# Nanobody substitutions against a bacterial tetraphosphatase

The target is bacterial bis(5'-nucleosyl)-tetraphosphatase (symmetrical).

Target sequence: MATYVIGDVHGCVRTLEALVASFGHDPTIDRLWFTGDLVNRGPGSLEVLRWVRGLGERATAVLGNHDLHLLSVSLGVRAARRKDTFQPILAAPDRDELLDWLRQRPVMVRDDDWLLVHAGLRPDWSVARAEQLARDAERALRDAPIQILRQMYREGESPAPVARALRILVSIRTCDSRGVPDFSYTGPPGDAPGRLRPWYEFRSADDVRIVFGHWAALGLHLDRVIGLDTGCAWGGKLTAMRLDDEQIFQVPRIDA

Starting nanobody, numbered sequentially along its chain: EVQLVESGGGVVQPGGSLRLSCAASGFTFGDYPMYWYRQAAGIERELIAAIFRGNKPFYVDSVKGRFTISRDNSENTMYLQMNSLRAEDTGLYYCARDRRVSVGRFRVPEEIWGQGTLVTVSS

Folding the sequences together gives this model.
């Protein structure tokens, strides 16, 4: 039995199938963790949701910003965008089951000294505080999804602390030295404007090992924190890490 | 030293067949994923087929049903049987495999490539 963490799939169902074959995935005994962004950009968002949900307790996925965008469109909080590729989910006969399942996914997962989140943490958050905020966001998504999504997507800083936290957990890349996040820069860390730096550069060492996705232009990052989004949505690779021995597996994008 | 050498390319008419070979030295087959890539002129290399642990094959849609990947562990050779060839199959065909290198405590794949063999499908 092994646990594998998989970077942002983005609807690349055939690439996902090739990746799990490459490490000999046994769905009866292995566990899969996903960094989120299961949907959008790639052609197989519906198939990816069905694939992951079909593994039941053997798969865990945190919510990414594209997953929340899908939920927001389905609830009338946001309009679909021209580049969105998840429309087949909205037209599927099992739409309500898939979206309800997706909405109930965690924002953060902890197992022993491993911590999985889609994007990252504000630098000044302790791990315990980040976990509490993630639990609060999960409750809000279950109990009042329209309210928290409207608060998260409002222009400017939301007055709601849980909505601010959710946006950081699923969208942070860079911040300033005070930990104030920037949500507009998406390029490589070395080209970030001004005093913006990766969120993890301002953190002291944690007692947990944080694994994340989201930032494709960062790519594979193997240091105190572990970034696994290797740009599958953009023609790159899909990456997994086996937690047991920190072995990396990659396949190039196969989906058209 | 790990080396991959492709052979079997050539000129063929549409609808024809070719069998490509990738001879490997410096490692034992069966433990490593191996790949066939194709590069048409002016285009980035694209994955077309893979063979994984347990000889489980994968194909991209454009070749599925026409190409068959296989390997022979006793000969350290991987094959690509290409049937029903089309003009768009023209290109330089590479075999590749991953090896593991250490980056700190992590074990990371590093791709190793052959030199390629040219396939031309023309009337």
């Amino acid at each position: 039995m092994a646990t594998y963490v998989i970077g942002d799939v983005h609807g690349c169902v055939r690439t996902l199938e090739a990746l799990v074959a490459s490490f000999g995935h046994d769905p009866t005994i292995d566990r899969l963790w996903f960094t989120g962004d299961l949907v959008n950009r790639g052609p197989g968002s519906l198939e990816v949701l069905r694939w992951v949900r079909g593994l039941g307790e053997r798969a865990t996925a945190v919510l990414g910003n594209h997953d929340l965008h899908l939920l927001s469109v389905s609830l009338g909080v946001r309009a679909a965008r021209r580049k969105d590729t998840f429309q087949p989910i909205l037209a599927a006969p099992d739409r309500d089951e898939l979206l309800d399942w997706l909405r109930q996914r965690p924002v953060m997962v902890r197992d022993d000294d491993w911590l999985l989140v889609h994007a990252g943490l504000r630098p000044d958050w302790s791990v315990a505080r980040a976990e509490q905020l993630a639990r609060d966001a999960e409750r809000a998504l279950r109990d009042a999804p329209i309210q928290i999504l409207r608060q998260m997507y409002r222009e400017g800083e939301s007055p709601a602390p849980v909505a601010r936290a959710l946006r950081i957990l699923v969208s942070i890349r860079t911040c300033d030295s005070r930990g104030v996040p920037d949500f507009s820069y998406t390029g490589p860390p070395g080209d970030a404007p001004g005093r913006l730096r990766p969120w993890y550069e301002f953190r002291s060492a944690d007692d947990v090992r944080i694994v994340f996705g989201h930032w494709a232009a960062l790519g594979l990052h193997l240091d105190r924190v572990i970034g696994l989004d290797t740009g599958c949505a953009w023609g790159g690779k899909l990456t997994a890490m086996r937690l047991d021995d920190e072995q990396i597996f990659q396949v190039p994008r196969i989906d058209a | 030293e790990v080396q991959l050498v492709e052979s079997g390319g050539g000129v063929v008419q549409p609808g024809g067949s070719l069998r490509l070979s990738c001879a490997a030295s410096g490692f034992t087959f069966g433990d490593y994923p191996m790949y066939w890539y194709r590069q048409a002129a002016g285009i980035e290399r694209e994955l077309i087929a893979a063979i994984f642990r347990g000889n489980k094959p994968f194909y991209v849609d454009s070749v599925k049903g026409r190409f068959t990947i296989s390997r022979d562990n006793s000969e350290n050779t991987m094959y690509l049987q290409m049937n029903s060839l089309r003009a768009e199959d023209t290109g330089l065909y590479y075999c590749a495999r991953d090896r593991r290198v250490s980056v700190g405590r992590f074990r990371v794949p590093e791709e190793i490539w052959g030199q390629g063999t040219l396939v031309t499908v023309s009337s």

Every structure here, and every gain, loss or unchanged outcome, is computed rather than measured.

## Y32E

Is Y32E worth making in the binder? Probably, yes: a gain in binding is predicted. Neither tyrosine nor glutamate at this CDR1 position touches the target consistently. Elsewhere, binder Phe52 loses contact with target Val251, and binder Phe58 with target Glu17, so the contacts do not explain the gain. This mutant becomes the parent, the design on which further substitutions are made.

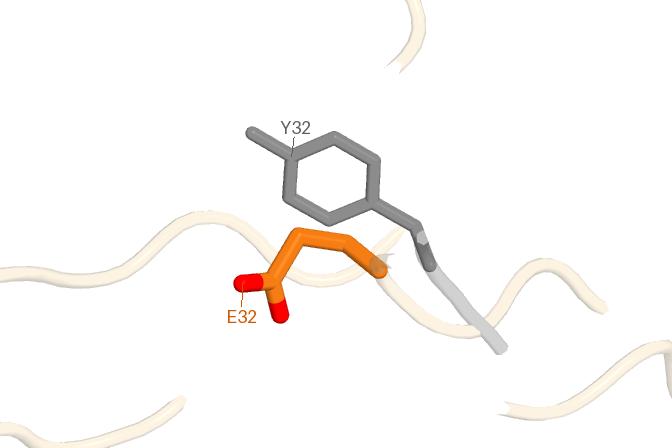
Y32E, with the old side chain gray and the new one orange; target residues, blue in close-ups, are too distant to appear here. These views use one predicted model apiece and draw its polar contacts as dashes; the text goes by what most predictions agree on, which may be fewer bonds.

## F52P

Does F52P make the binder less sticky toward the target? Yes, it is predicted to be far less sticky. In CDR2, Phe52 rests against Ala18, Ala21 and Ser22 of a target helix. Proline keeps the last two but misses Ala18. It also restricts the backbone and removes an amide hydrogen, which may suit this position poorly. The parent keeps Phe52.

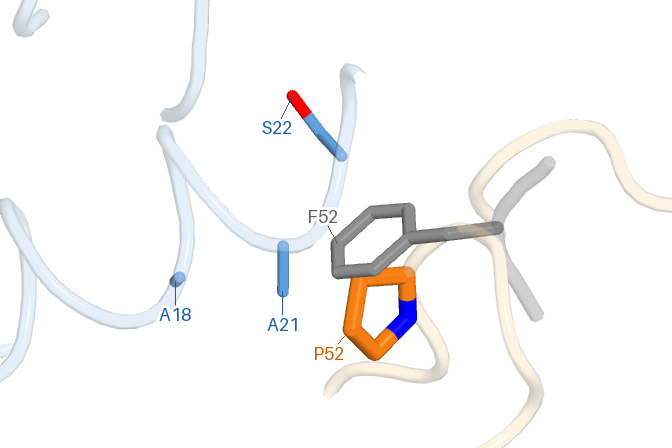
F52P beside target Ala18, Ala21 and Ser22.

## F106R

What is the predicted effect of F106R on binding? Negative. Phe106 in CDR3 lies against target Leu222, Ile226, Met241 and Glu246. Arginine adds a salt bridge to Glu246 and a hydrogen bond to the Leu222 backbone, but gives up Met241. Binder Arg107 also loses its backbone hydrogen bond with target Glu246. The new polar contacts probably cannot repay the cost of putting a charge on a largely hydrophobic patch, and the substitution is dropped.

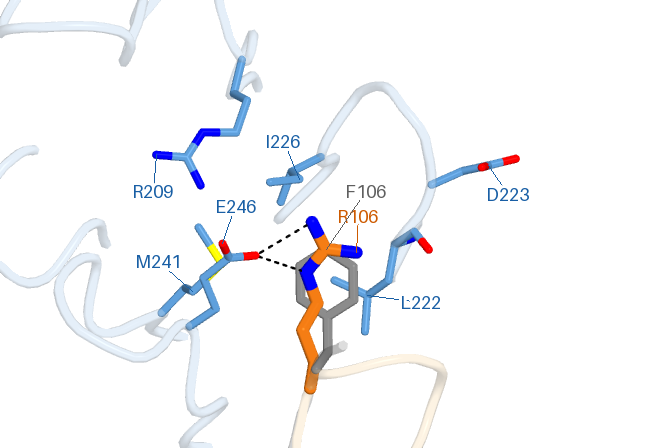
F106R with target Leu222, Ile226, Met241 and Glu246.

## R100Q

Following R100Q, how does the binder compare with the parent? It is predicted to bind comparably. Arg100 in CDR3 touches target Gln247 and hydrogen-bonds to the backbone of target Ile248. Glutamine keeps only the Gln247 contact, suggesting that neither the bond nor the positive charge adds much. The parent is unchanged.

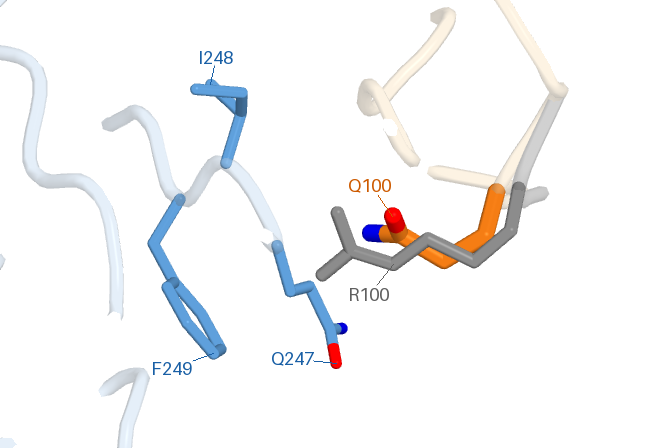
R100Q near target Gln247, Ile248 and Phe249.

## F106G

Is F106G likely to hurt the interaction? Yes, a large loss is predicted. Glycine removes the ring that covers target Leu222, Ile226, Met241 and Glu246. The mutant cannot be placed reliably on the target, so its contacts are unknown, but lost hydrophobic burial and a floppier CDR3 are plausible causes. Phe106 stays.

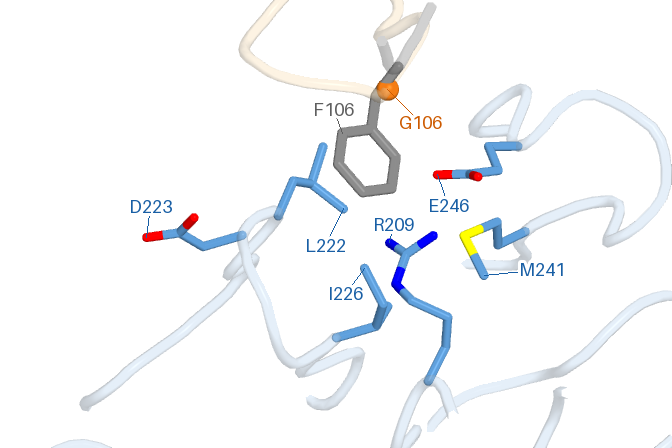
The F106G site with target Leu222, Ile226, Met241 and Glu246.

## P109V

Is P109V worth adopting? Probably not; binding is predicted to fall sharply. Pro109 in CDR3 sits against Ile248 and Gln250 on a target strand, whereas valine only grazes these residues and neighboring Gln247. Since valine is also nonpolar and similar in size, proline's ring shape and backbone constraint seem to be what matter. The parent retains proline.

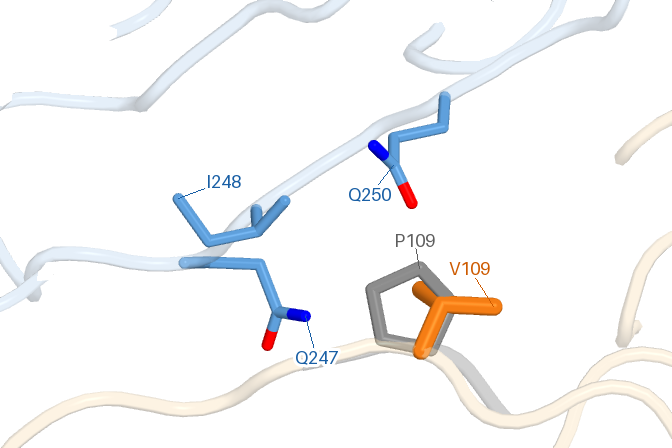
P109V alongside target Gln247, Ile248 and Gln250.

## R107L

With R107L, does the binder lose some of its grip? No, the predicted grip is about equal. Arg107 in CDR3 touches target Gln247 and forms backbone-to-backbone hydrogen bonds with target Glu246 and Ile248. Leucine preserves only the Ile248 bond. This position appears to work mainly through its backbone, which different side chains can support. Leucine is not carried forward.

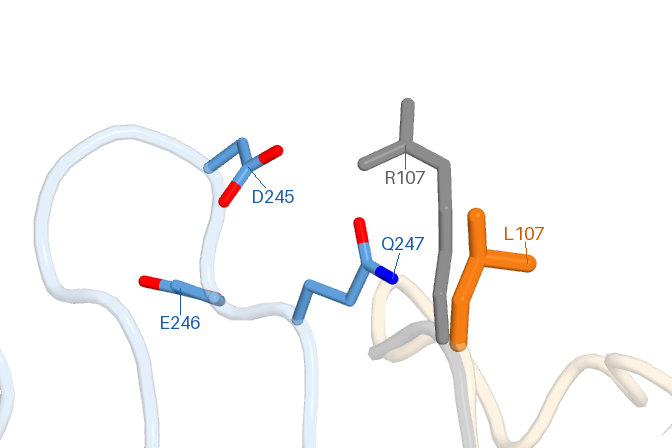
R107L near target Asp245, Glu246 and Gln247.

## P57A

What is the computed effect of P57A on binding? Positive. This CDR2 position makes no lasting target contact before or after. Nearby, however, binder Phe52 gains target Val251, and binder Phe58 gains target Glu17 and Ala21. Removing proline may let CDR2 settle against the helix, outweighing the contacts lost between binder Tyr37 and target Pro252 and between binder Arg107 and target Glu246. The parent now carries Y32E/P57A.

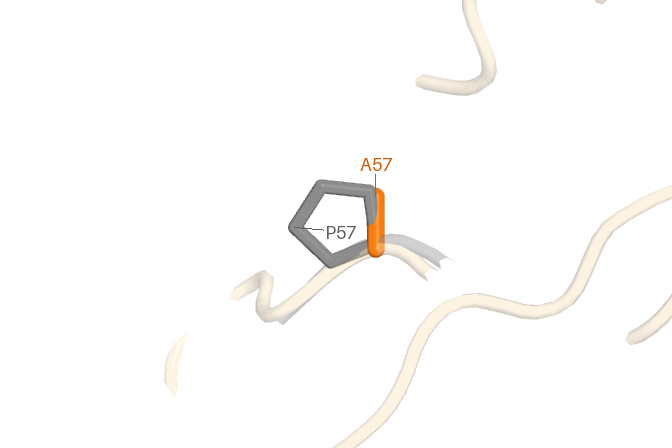
P57A, with the old binder laid onto the new pose and no target residue near enough to draw.

## P109S

How does the P109S mutant compare with the parent? It is predicted to bind far worse. Binder Pro109 now contacts target Ile248, Phe249 and Gln250, while serine merely brushes Ile248. Binder Tyr59 and Asp61 also lose their polar contacts with target Arg14. As with valine, losing the rigid ring probably spoils the fit against the strand. The mutant is set aside.

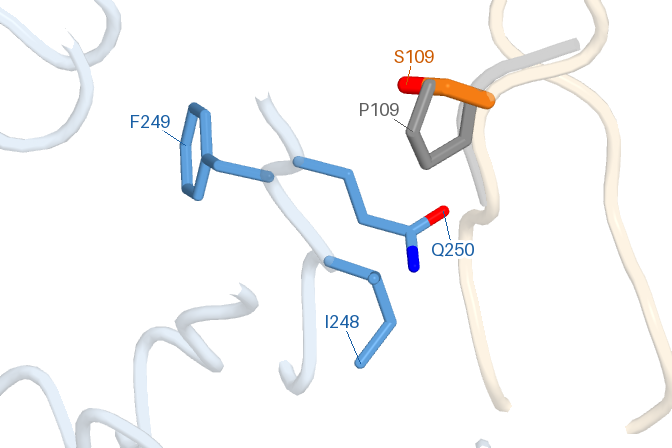
P109S beside target Ile248, Phe249 and Gln250.

## R100Q/F106H

Should R100Q/F106H be expected to harm binding? No, the predicted interaction stays about the same. Binder Gln100 loses arginine's hydrogen bond and only skims target Gln247 and Ile248. Binder His106 gives up target Ile226 and Met241, but still touches Leu222 and Glu246 and adds a hydrogen bond to the latter. A flat, mostly neutral ring may replace phenylalanine better than arginine or glycine can, though histidine is not tested alone. Neither substitution is kept.

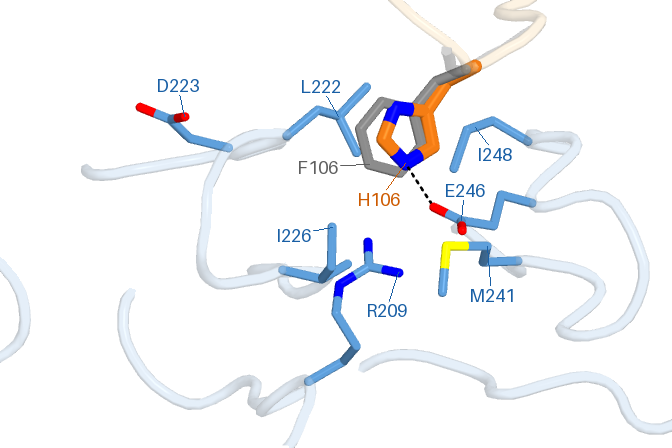
F106H with target Leu222, Ile226, Met241 and Glu246.

## F52V/R107S

Is F52V/R107S worthwhile? Probably, yes: a large gain in binding is predicted. Binder Val52 holds target Ala21 and Ser22 while losing Ala18 and Val251, and binder Arg53 now reaches Ser22. Binder Ser107 keeps arginine's contact with target Gln247 and its backbone bond with Ile248. A smaller residue at 52 may let CDR2 sit closer, but neither substitution is isolated, so the credit belongs to the pair. The result also suggests that F52P suffers more from proline itself than from losing target Ala18. Both substitutions join the parent.

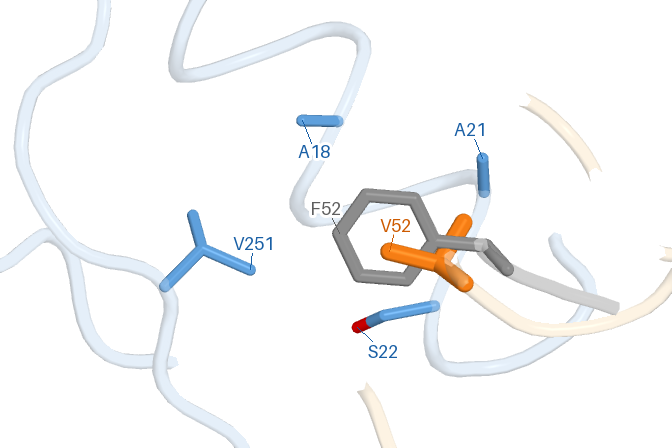
F52V with target Ala18, Ala21, Ser22 and Val251.

## R100V

Does R100V leave the binder less sticky? No, it is modelled as about equally sticky. Valine hardly reaches target Gln247 and cannot reproduce arginine's hydrogen bond to Ile248. Binder Ser107 gains a backbone bond with target Glu246, though the R100Q result suggests there is little loss to offset. Arg100 remains.

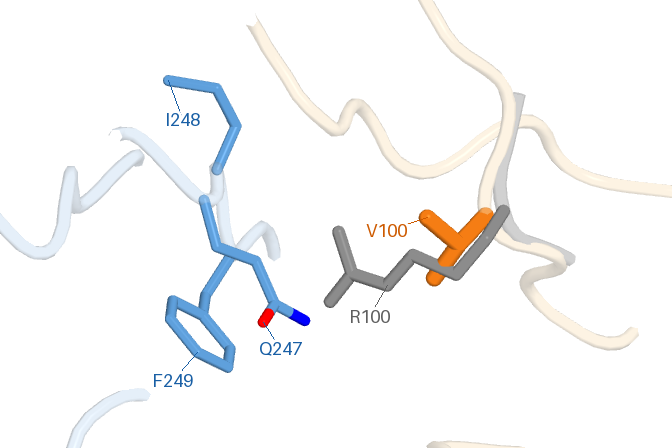
R100V beside target Gln247, Ile248 and Phe249.

## R100W

How is the predicted effect of R100W best described? Neutral. Tryptophan trades arginine's hydrogen bond and its contact with target Gln247 for packing against target Ile248 and Phe249. Binder Ser107 again bonds to target Glu246. Extra aromatic surface apparently brings no net benefit here, and the parent stands.

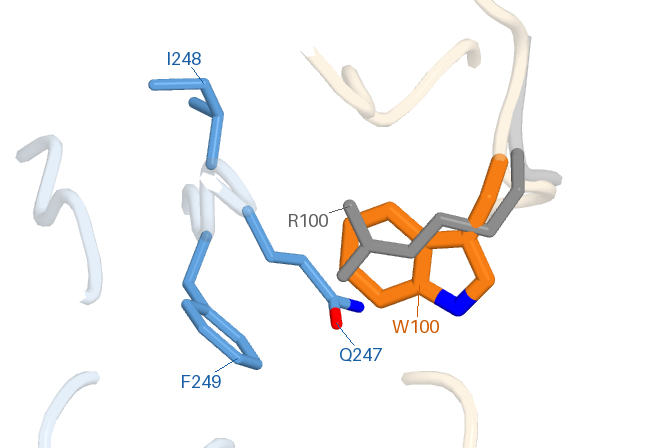
R100W with target Gln247, Ile248 and Phe249.

## Y35V

After Y35V, how does the binder measure up to the parent? Its predicted binding is far worse. Tyr35 in CDR1 hydrogen-bonds to the backbone of target Gln250 and leans on target Pro252. No dependable bound arrangement emerges for the mutant, but valine lacks both the hydroxyl and the ring's reach, so it probably forfeits both interactions. Tyrosine is retained.

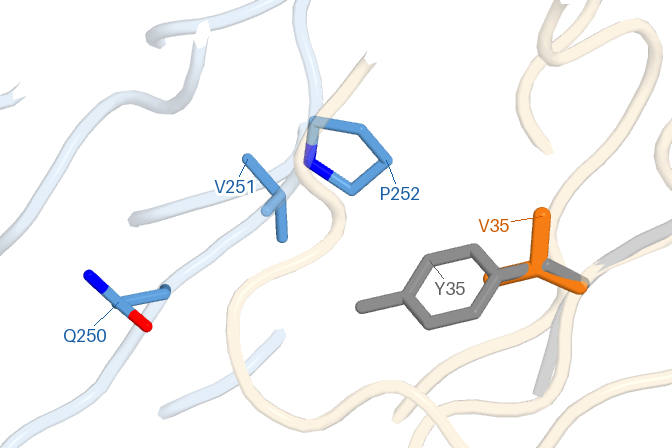
The Y35V mutant laid onto the parent's pose, with target Gln250, Val251 and Pro252.

## R100N

Is R100N likely to weaken the interaction? No, it is expected to stay about the same. The short asparagine makes only glancing contact with target Gln247 and loses the bond to Ile248. Like glutamine, valine and tryptophan, it suggests that arginine's contacts are dispensable. The parent does not change.

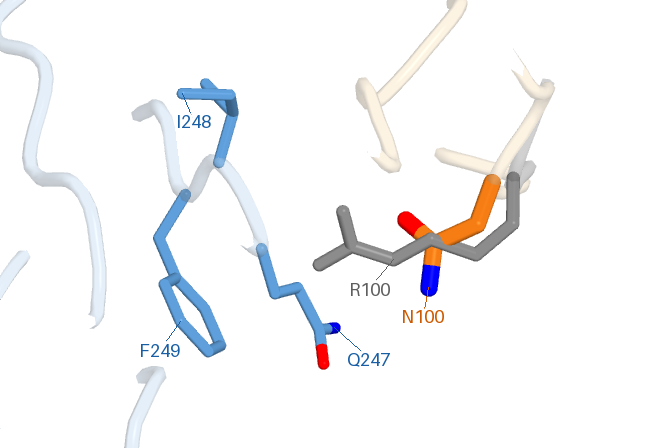
R100N near target Gln247, Ile248 and Phe249.

## E111L

Is E111L worth making? Not for binding; no change is expected. Glu111 in CDR3 forms a salt bridge with target Lys237, while leucine finds no stable partner. Binder Arg105 also ceases to sit near the like-charged target Arg209. That relief may offset the loss, or the bridge may be worth little in competition with water. Glu111 stays.

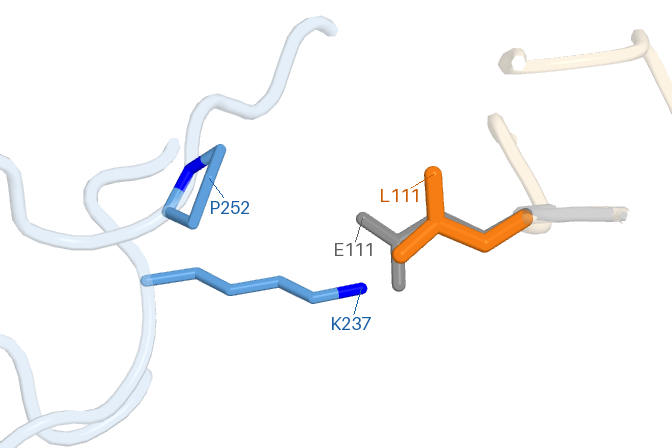
E111L with target Lys237 and Pro252.

## Y32E/F52V/P57A/R107S

The best design overall carries these four substitutions. It is predicted to bind far better than the start, with a confidently modelled interface.

Its sequence: EVQLVESGGGVVQPGGSLRLSCAASGFTFGDEPMYWYRQAAGIERELIAAIVRGNKAFYVDSVKGRFTISRDNSENTMYLQMNSLRAEDTGLYYCARDRRVSVGRFSVPEEIWGQGTLVTVSS

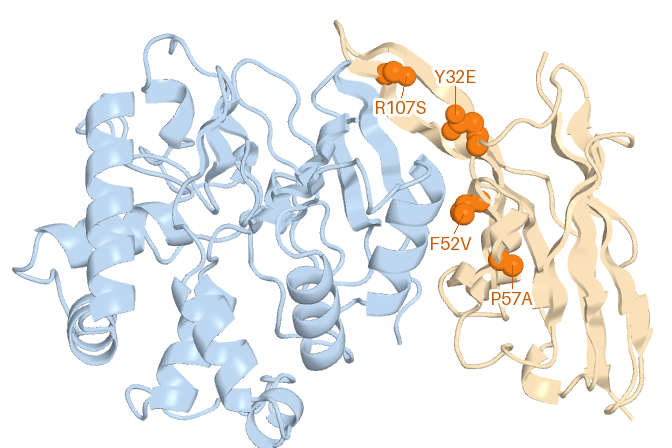
The whole final complex, target pale blue and binder pale orange, with side chains that differ from the start as orange spheres.

Along the target's Ile248 to Pro252 strand, the predictions favor a rigid proline at binder position 109 and a tyrosine at 35, offering both ring and hydroxyl. On the patch around target Leu222, they favor an aromatic ring at binder position 106: phenylalanine, with histidine tolerated alongside R100Q. Against the target helix at Ala21 and Ser22, they favor a compact nonpolar valine at binder position 52, at least when paired with serine at 107, whose backbone bonds to the strand. Binder Glu32 and Ala57 appear to help indirectly.

Binder positions 100, 107 and 111 tolerate the replacements tried. The changes the predictions advise against are proline at 52, arginine or glycine at 106, valine or serine at 109, and valine at 35.